A tryptophan in a surface loop stands out at this site on an alphaproteobacterial acylphosphatase, where it shares a nonpolar patch edged by arginines. A nanobody was mutated against it step by step, always starting from the best design so far. All structures and outcomes were computed, and none was confirmed by experiment.

Target sequence: MPETAIHVYIEGRVQGVWFRGWTQKQAVKLGLSGWVRNLSDGRVEAVFAGEPAKVDTMLSLCRKGPPLARVDNITTSETDAPAGAGFETRPTT

Starting nanobody: QVQLQESGGGLVQAGGSLRLSCAASGSIFRIDSMGWYRQAPGKEREFVATIRSSGKTDYADSVKGRFTISRDNAKNTVYLQMNSLKPEDTAVYYCAVTATLPGTEDDEYLYWGQGTQVTVSS

The two are predicted to dock like this:
Amino acid sequence: MPETAIHVYIEGRVQGVWFRGWTQKQAVKLGLSGWVRNLSDGRVEAVFAGEPAKVDTMLSLCRKGPPLARVDNITTSETDAPAGAGFETRPTT
Amino acid sequence: QVQLQESGGGLVQAGGSLRLSCAASGSIFRIDSMGWYRQAPGKEREFVATIRSSGKTDYADSVKGRFTISRDNAKNTVYLQMNSLKPEDTAVYYCAVTATLPGTEDDEYLYWGQGTQVTVSS
Repeated sequence: MPETAIHVYIEGRVQGVWFRGWTQKQAVKLGLSGWVRNLSDGRVEAVFAGEPAKVDTMLSLCRKGPPLARVDNITTSETDAPAGAGFETRPTT
Repeated sequence: QVQLQESGGGLVQAGGSLRLSCAASGSIFRIDSMGWYRQAPGKEREFVATIRSSGKTDYADSVKGRFTISRDNAKNTVYLQMNSLKPEDTAVYYCAVTATLPGTEDDEYLYWGQGTQVTVSS
């Protein structure tokens, strides 16, 4: 099956609210690969790769985010699928 | 390793007030965000309010102007002052906290309380 990879920036009150852990949990449930991290400017950054319908579902989930988050904006772009399987959390940069 | 204990729920007449409390205890390195959700019978759990360690707050539109969230960082406790209560505020109220544990300071985790019932009679 063709796969897609979508890079995202997530803005709002999205750090200190379990965003990375929540994202990894949802992505694993959907069978997606990729990664998520905090950025020092206050944003969350991620790449979701996998079946297009599953990536779309993940993006819809991110618009709400985990319970204590407030998501104000999500910027998306197409990207190359990351190497490796699974979904990881990465250190803040 | 983090336990949350809510208190302060109960039965109150419409127009009345209640104050909820939630104390976090256990092995905690840092508490980041604290907040409240509620769930009425047959409905999905919905956001009520959050407060960050900085003191910044966010509220659901349905409670703005009536509810006030605050926190006491020395006691690891979050409060929800609920004024001008309406029957539609009837729900189980859940405390939620994001915290990091010793040895895992790079990652926070989300913890939930058991819930406290608020019933507003007309």

Numbering is sequential along each chain and follows no antibody scheme. In the starting model, the binder's CDR1 and CDR3 met the target loop containing Gly16, Val17 and Trp18. Framework residues Tyr37 and Trp112 rested against target Pro67, while CDR2 faced target Arg13, Leu68 and Arg70.

## Step 1: Across the three CDRs

The predicted effect of D32N/T50Q/D107G/L110D on binding, judged against the starting design, was a large reduction. The variant could not be placed reliably on the target. Binder Leu110 had nestled against target Trp18, Pro67 and Leu68, where burying a charged aspartate would be costly. That is a plausible cause, though the other mutations may have contributed.

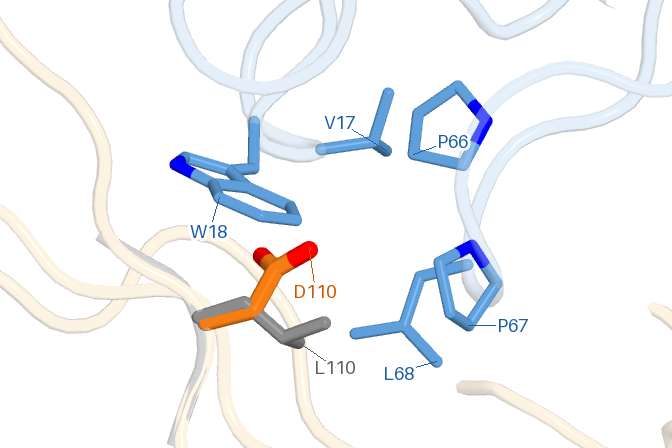
L110D overlaid on the earlier pose near target Trp18, Pro67 and Leu68, with the old side chain gray, the new one orange and target residues blue. These views use one predicted model apiece and draw its polar contacts as dashes; the discussion ignores those that don't recur across predictions.

## Step 2: Tyrosine and proline in CDR3

The binder bearing T98Y/Y109P was predicted to stick far worse than the starting design, and its position became uncertain. Binder Thr98 had hydrogen-bonded to the backbone of target Gly16 and touched Val17, in a space perhaps too tight for tyrosine. Binder Tyr109 had only grazed target Trp18, but proline there could have distorted CDR3.

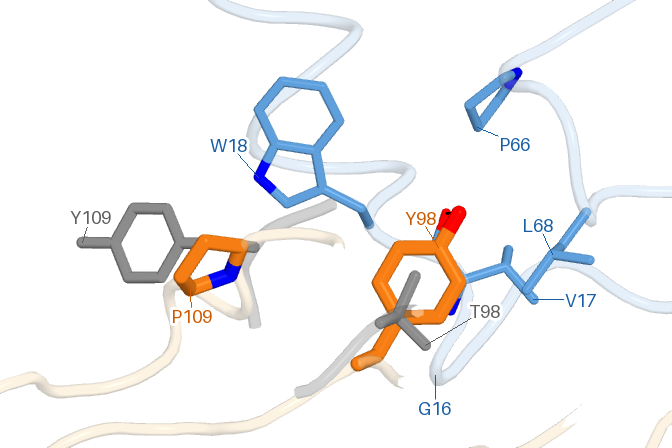
T98Y/Y109P beside target Gly16, Val17 and Trp18.

## Step 3: Replacing polar side chains

Modelled affinity after D32Y/T50V/T98Y/E108G stood far below that of the starting design, with no dependable complex. Binder Glu108 had hydrogen-bonded to the target backbone at Val17 and Trp18 and formed a salt bridge with Arg20. Glycine has no side chain to do either job, and the added tyrosines may also have crowded target Gly16.

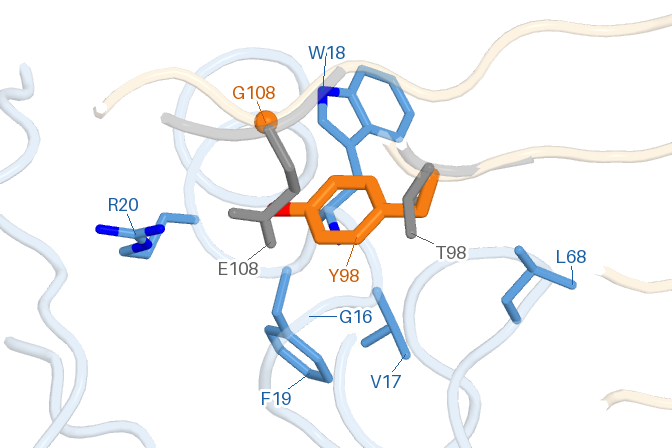
T98Y/E108G overlaid on the earlier pose near target Gly16, Trp18 and Arg20.

## Step 4: A methyl group in CDR1

The S33T variant performed far better in the prediction than the starting design and was carried forward. Like serine, binder Thr33 hydrogen-bonded to the backbone of target Gly16, but it also reached Val17 and Leu68. Its extra methyl group apparently filled a nonpolar gap while the hydroxyl kept its role. Elsewhere, binder Tyr109 settled against target Trp18.

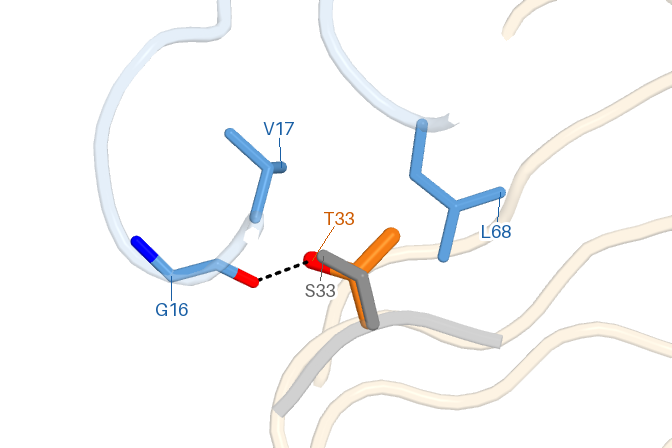
S33T with target Gly16, Val17 and Leu68.

## Step 5: Redistributing charge

D32Q/T33K/D58L/D106E brought a large reduction in computed binding relative to the best design so far, leaving no trustworthy pose. Lysine put a long, charged side chain where binder Thr33 had fitted against nonpolar residues. Leucine could not replace the salt bridges from binder Asp58 to target Arg13 and Arg70. Either mismatch could account for the loss.

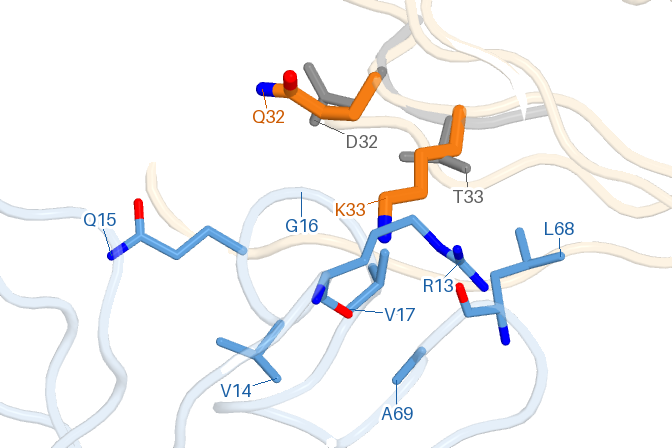
D32Q/T33K overlaid on the earlier pose near target Gly16, Val17 and Leu68.

## Step 6: Neighbouring aromatic rings

With Y109F/L110Y, the binder was expected to hold the target far more weakly than the best design so far. No clear binding arrangement emerged. Both original residues had touched target Trp18, and binder Leu110 had also met target Pro67 and Leu68. A tyrosine hydroxyl may be unwelcome in that nonpolar patch, although removing the one at binder position 109 could also have mattered.

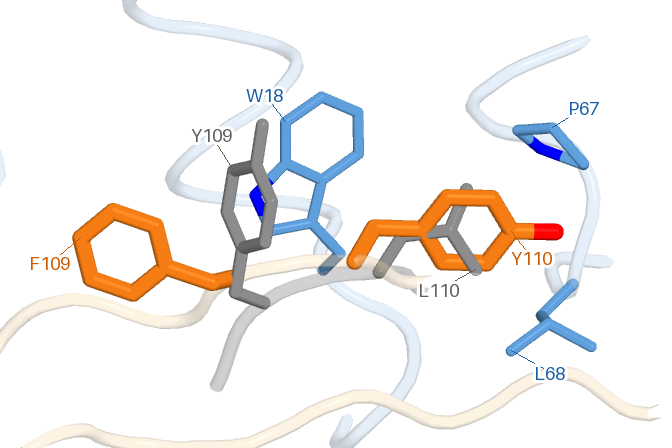
Y109F/L110Y beside target Trp18, Pro67 and Leu68.

## Step 7: CDR1 and CDR3 together

Predicted affinity after F29K/D32N/T98V/L110F stood above that of the best design so far, and all four mutations were kept. Binder Val98 gave up threonine's hydrogen bond to target Gly16 and lay against Val17 and Trp18. Binder Phe110 retained leucine's partners while offering a broader, flat surface. Both plausibly suited the nonpolar patch, though neither was tested alone.

In CDR1, Asn32 still touched target Gly16, position 29 remained without steady contact, and Thr33 gained a hydrogen bond between its own backbone and that of Gly16. The gain came even though binder Glu108 lost its bond to target Val17 and binder Tyr109 eased away from target Trp18.

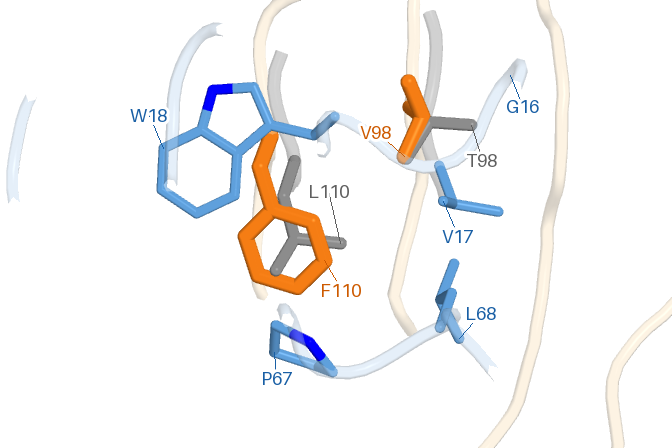
T98V/L110F with target Val17, Trp18, Pro67 and Leu68.

## Step 8: Positions 33 and 108

The T33R/E108L variant performed far worse in the model than the best design so far and found no convincing pose. Binder Thr33 and Glu108 had both used side-chain oxygens to grip the target backbone. Arginine was probably too large for the first position, while leucine at the second could neither accept a hydrogen bond nor pair with target Arg20.

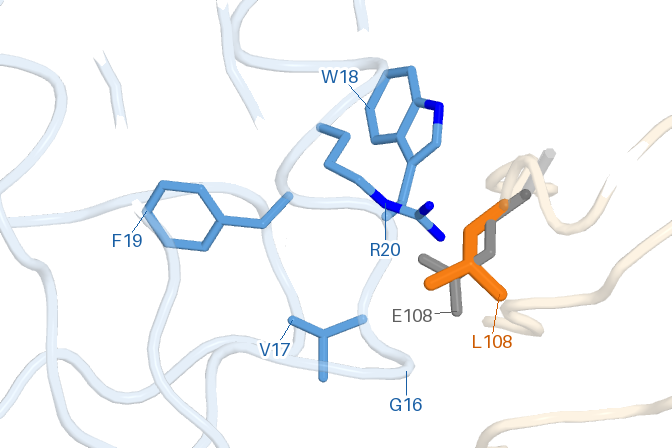
E108L overlaid on the earlier pose near target Gly16, Trp18 and Arg20.

## Step 9: Two aspartates

The computed effect of D58K/D106E, judged against the best design so far, was a reduction in binding. Binder Glu106 kept the backbone hydrogen bond to target Arg20, added a salt bridge to it, and hydrogen-bonded to target Thr92. Binder Lys58, however, lost aspartate's salt bridges to target Arg13 and Arg70, and binder Thr50 lost contact with Arg13. Reversing the charge beside those arginines probably outweighed the new bonds.

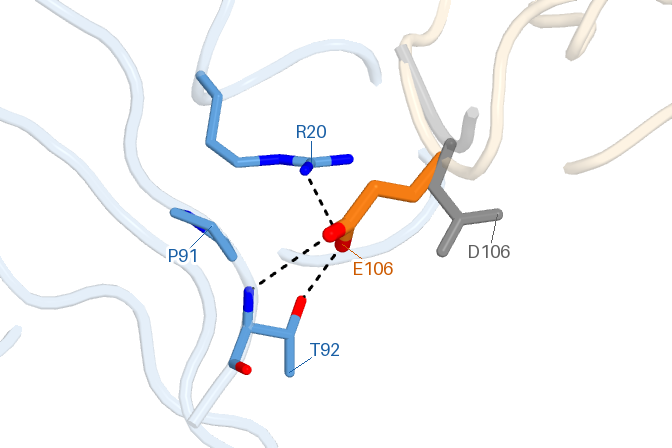
D106E with target Arg20, Pro91 and Thr92.

## Step 10: Redistributing bulk

The binder carrying T50I/D58W/V98W/F110L was predicted to stick far less well than the best design so far, and its placement was unresolved. Tryptophan removed the charge of binder Asp58 and probably overfilled the space that binder Val98 had occupied against target Val17 and Trp18. Leucine at position 110 had been accommodated earlier, making it a less likely cause.

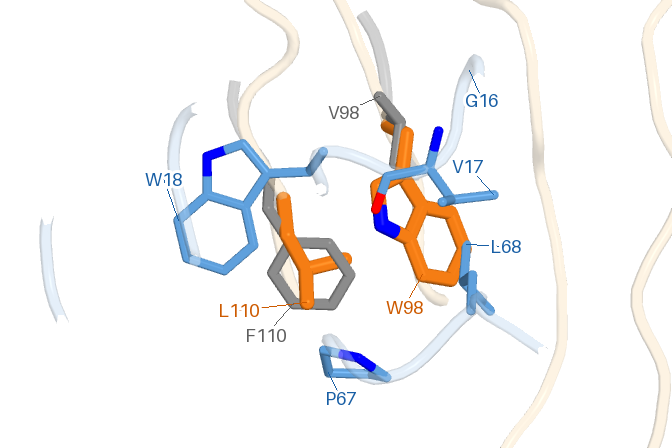
V98W/F110L overlaid on the earlier pose near target Val17, Trp18 and Pro67.

## Step 11: CDR2 and both ends of CDR3

Expected affinity after R52H/A96P/E108A/F110D fell far below that of the best design so far, without a reliable complex to inspect. Alanine stripped away the carboxylate of binder Glu108, and aspartate put a charge where binder Phe110 had covered nonpolar surface. Proline may also have strained the backbone at binder Ala96, which had touched target Leu68.

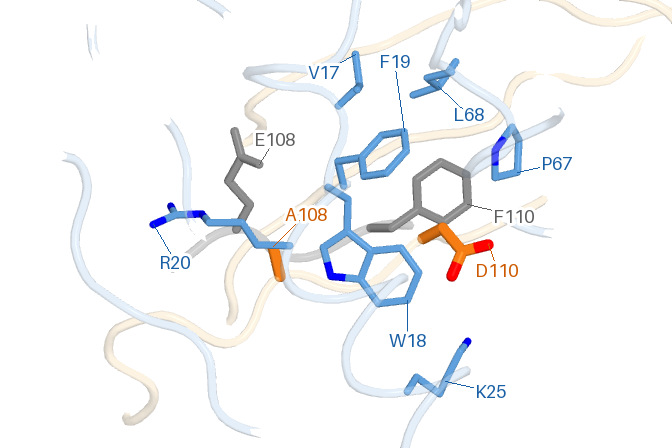
E108A/F110D with target Trp18, Arg20, Pro67 and Leu68.

## Step 12: Branching and backbone flexibility

In the prediction, N32I/T50G/R52P/V98I fared far worse than the best design so far and gave no well-defined pose. Binder Thr50 had touched target Arg13 and Leu68, and binder Arg52 had lain against Arg13. Flexible glycine and rigid proline may have reshaped CDR2, while the isoleucines could have crowded the target loop around Gly16 and Val17.

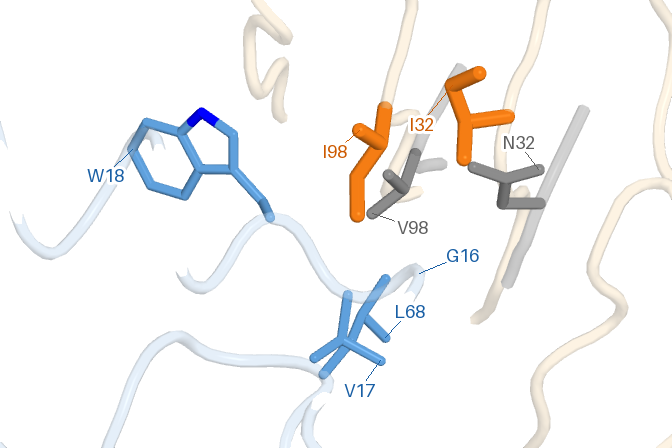
N32I/V98I beside target Gly16, Val17 and Trp18.

## Step 13: Serine at position 33

The predicted effect of T33S on binding was about neutral against the best design so far, so threonine stayed. Binder Ser33 kept a side-chain hydrogen bond to target Gly16 but lost the backbone pairing and the contacts with Val17 and Leu68. Meanwhile, binder Asp106 gained a salt bridge to target Arg20, possibly compensating. The methyl group mattered much less than in step 4, suggesting that its value depended on the surrounding residues.

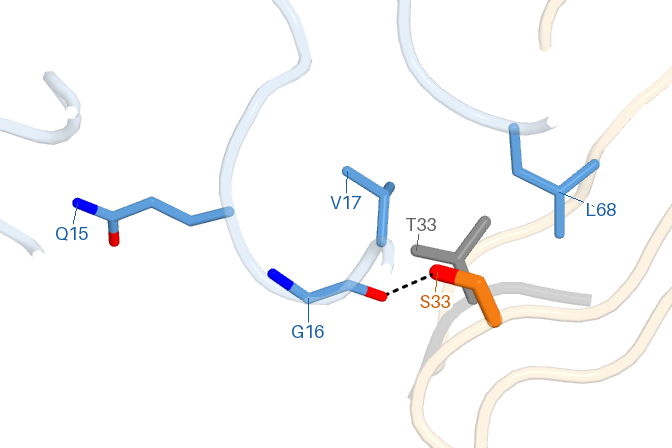
T33S with target Gly16, Val17 and Leu68.

## Step 14: A charge reversal and a larger ring

The binder bearing R52D/F110W was modelled as sticking far worse than the best design so far. Binder Asp52 lost arginine's contact with target Arg13, while binder Trp110 still met target Trp18, Pro67 and Leu68. These contacts do not readily explain so large a drop. The bigger ring may have fitted awkwardly despite reaching the same partners.

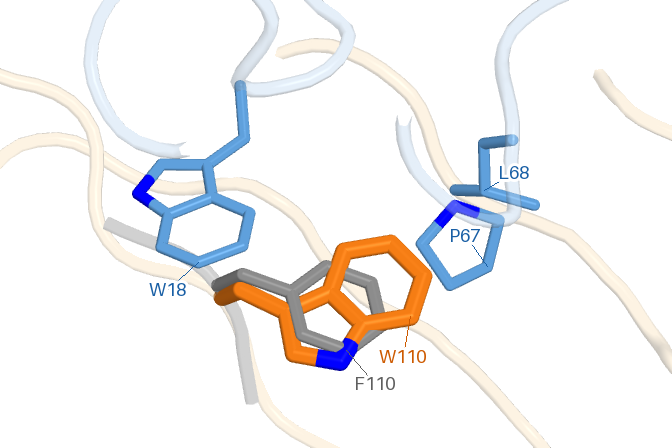
F110W with target Trp18, Pro67 and Leu68.

## Step 15: Valine at position 108

Computed affinity after E108V stood far below that of the best design so far. Valine still touched target Trp18 but lost the hydrogen bond to its backbone, the contact with Gly16 and the salt bridge to Arg20. Binder Thr33 also lost its backbone pairing with target Gly16. This single mutation isolated the importance of Glu108, suggesting that nonpolar contact could not replace its polar bonds.

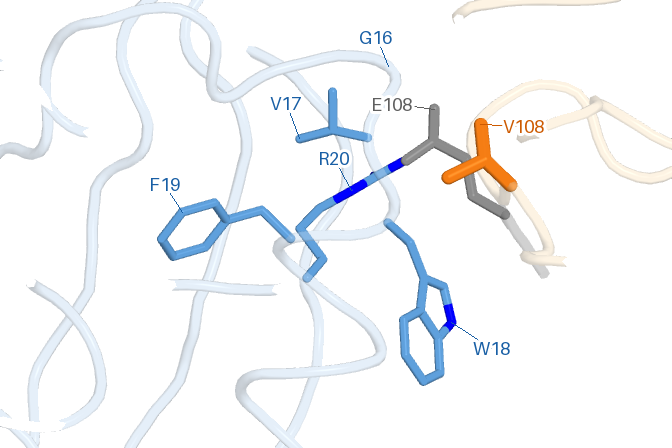
E108V with target Gly16, Trp18 and Arg20.

## Step 16: Within CDR2

The R52D/S54G variant performed better in the prediction than the best design so far and took its place. Neither new residue made steady target contact, and the contact from binder Arg52 to target Arg13 was gone, so direct contacts do not explain the gain. Removing a positive charge near target Arg13 and Arg70 may have eased repulsion, or glycine may have relaxed the loop. Because R52D also appeared in step 14, this result points to F110W as the likelier problem there.

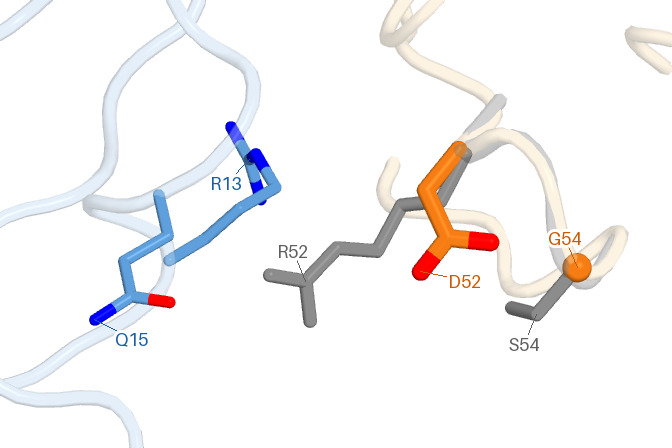
R52D/S54G with target Arg13 and Gln15.

## Step 17: Three reversions and an aspartate

T33S/D52R/G54S/F110D caused a large reduction in predicted binding compared with the best design so far, and no credible pose remained. The three reversions restored residues that earlier complexes had accommodated. Suspicion therefore fell on binder Asp110, which replaced the ring facing target Trp18, Pro67 and Leu68 with a charge, as in step 11.

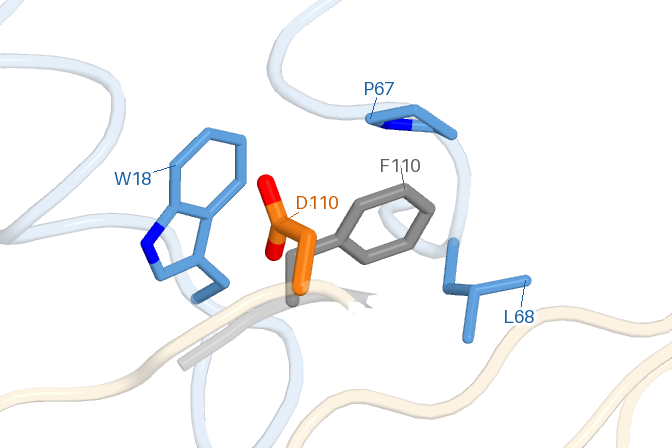
F110D overlaid on the earlier pose near target Trp18, Pro67 and Leu68.

## Step 18: Along CDR3

With V98R/D106Y/E108I/Y109E, the binder was expected to stick far worse than the best design so far and could not be positioned with confidence. Arginine brought bulk and charge to where binder Val98 had fitted against target Gly16, Val17 and Trp18, while isoleucine removed the carboxylate of binder Glu108. Binder Asp106 and Tyr109 had only brushed the target, so their replacement probably mattered less.

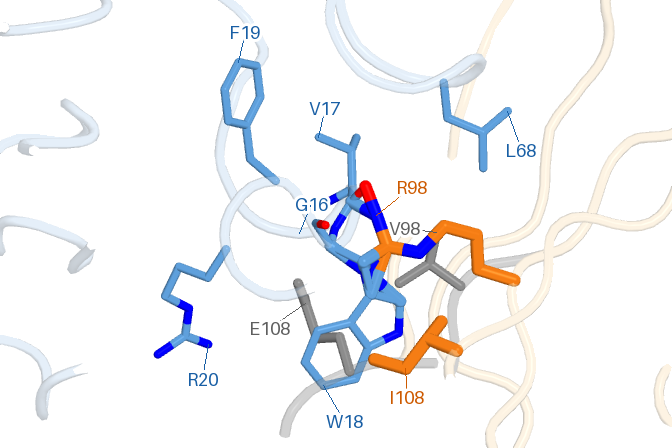
V98R/E108I overlaid on the earlier pose near target Val17, Trp18 and Arg20.

## The resulting design and what the target wants

The best design overall came from step 16. It carried F29K/D32N/S33T/R52D/S54G/T98V/L110F and was predicted to bind far better than the start, with a confidently modelled interface.

Final sequence: QVQLQESGGGLVQAGGSLRLSCAASGSIKRINTMGWYRQAPGKEREFVATIDSGGKTDYADSVKGRFTISRDNAKNTVYLQMNSLKPEDTAVYYCAVVATLPGTEDDEYFYWGQGTQVTVSS

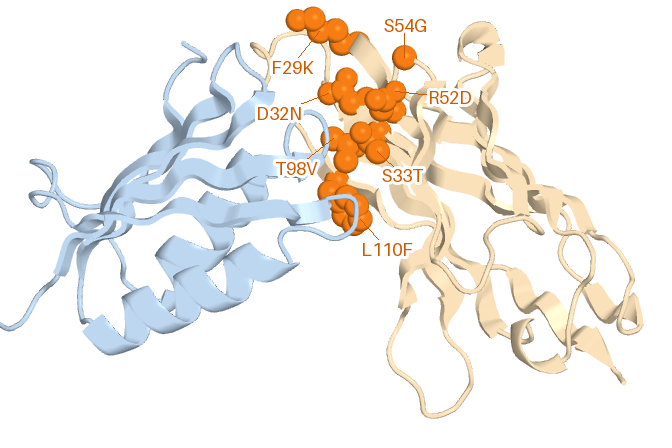
The whole final complex, with the target pale blue, the binder pale orange and side chains that differ from the start shown as orange spheres.

The predictions favoured a binder that hydrogen-bonded to the exposed backbone of the target's tryptophan loop while covering the nonpolar surface beside it. Binder position 108 called for glutamate, bonding to target Gly16 and Trp18 and pairing with Arg20. Position 33 suited a small hydroxyl-bearing residue, with threonine matching or beating serine. Compact valine at 98 and phenylalanine at 110, favoured as part of a group, covered target Val17, Trp18, Pro67 and Leu68, supported by binder Tyr37, Ala96 and Trp112. Facing target Arg13 and Arg70, the preferred CDR2 was acidic, with Asp58 supplying the salt bridges and Thr50 hydrogen-bonding to Arg13.

The predictions argued most directly against replacing Glu108. Combined mutations also suggested avoiding long or bulky residues at binder positions 33 and 98, aspartate, tyrosine or tryptophan at 110, and loss of the negative charge at 58.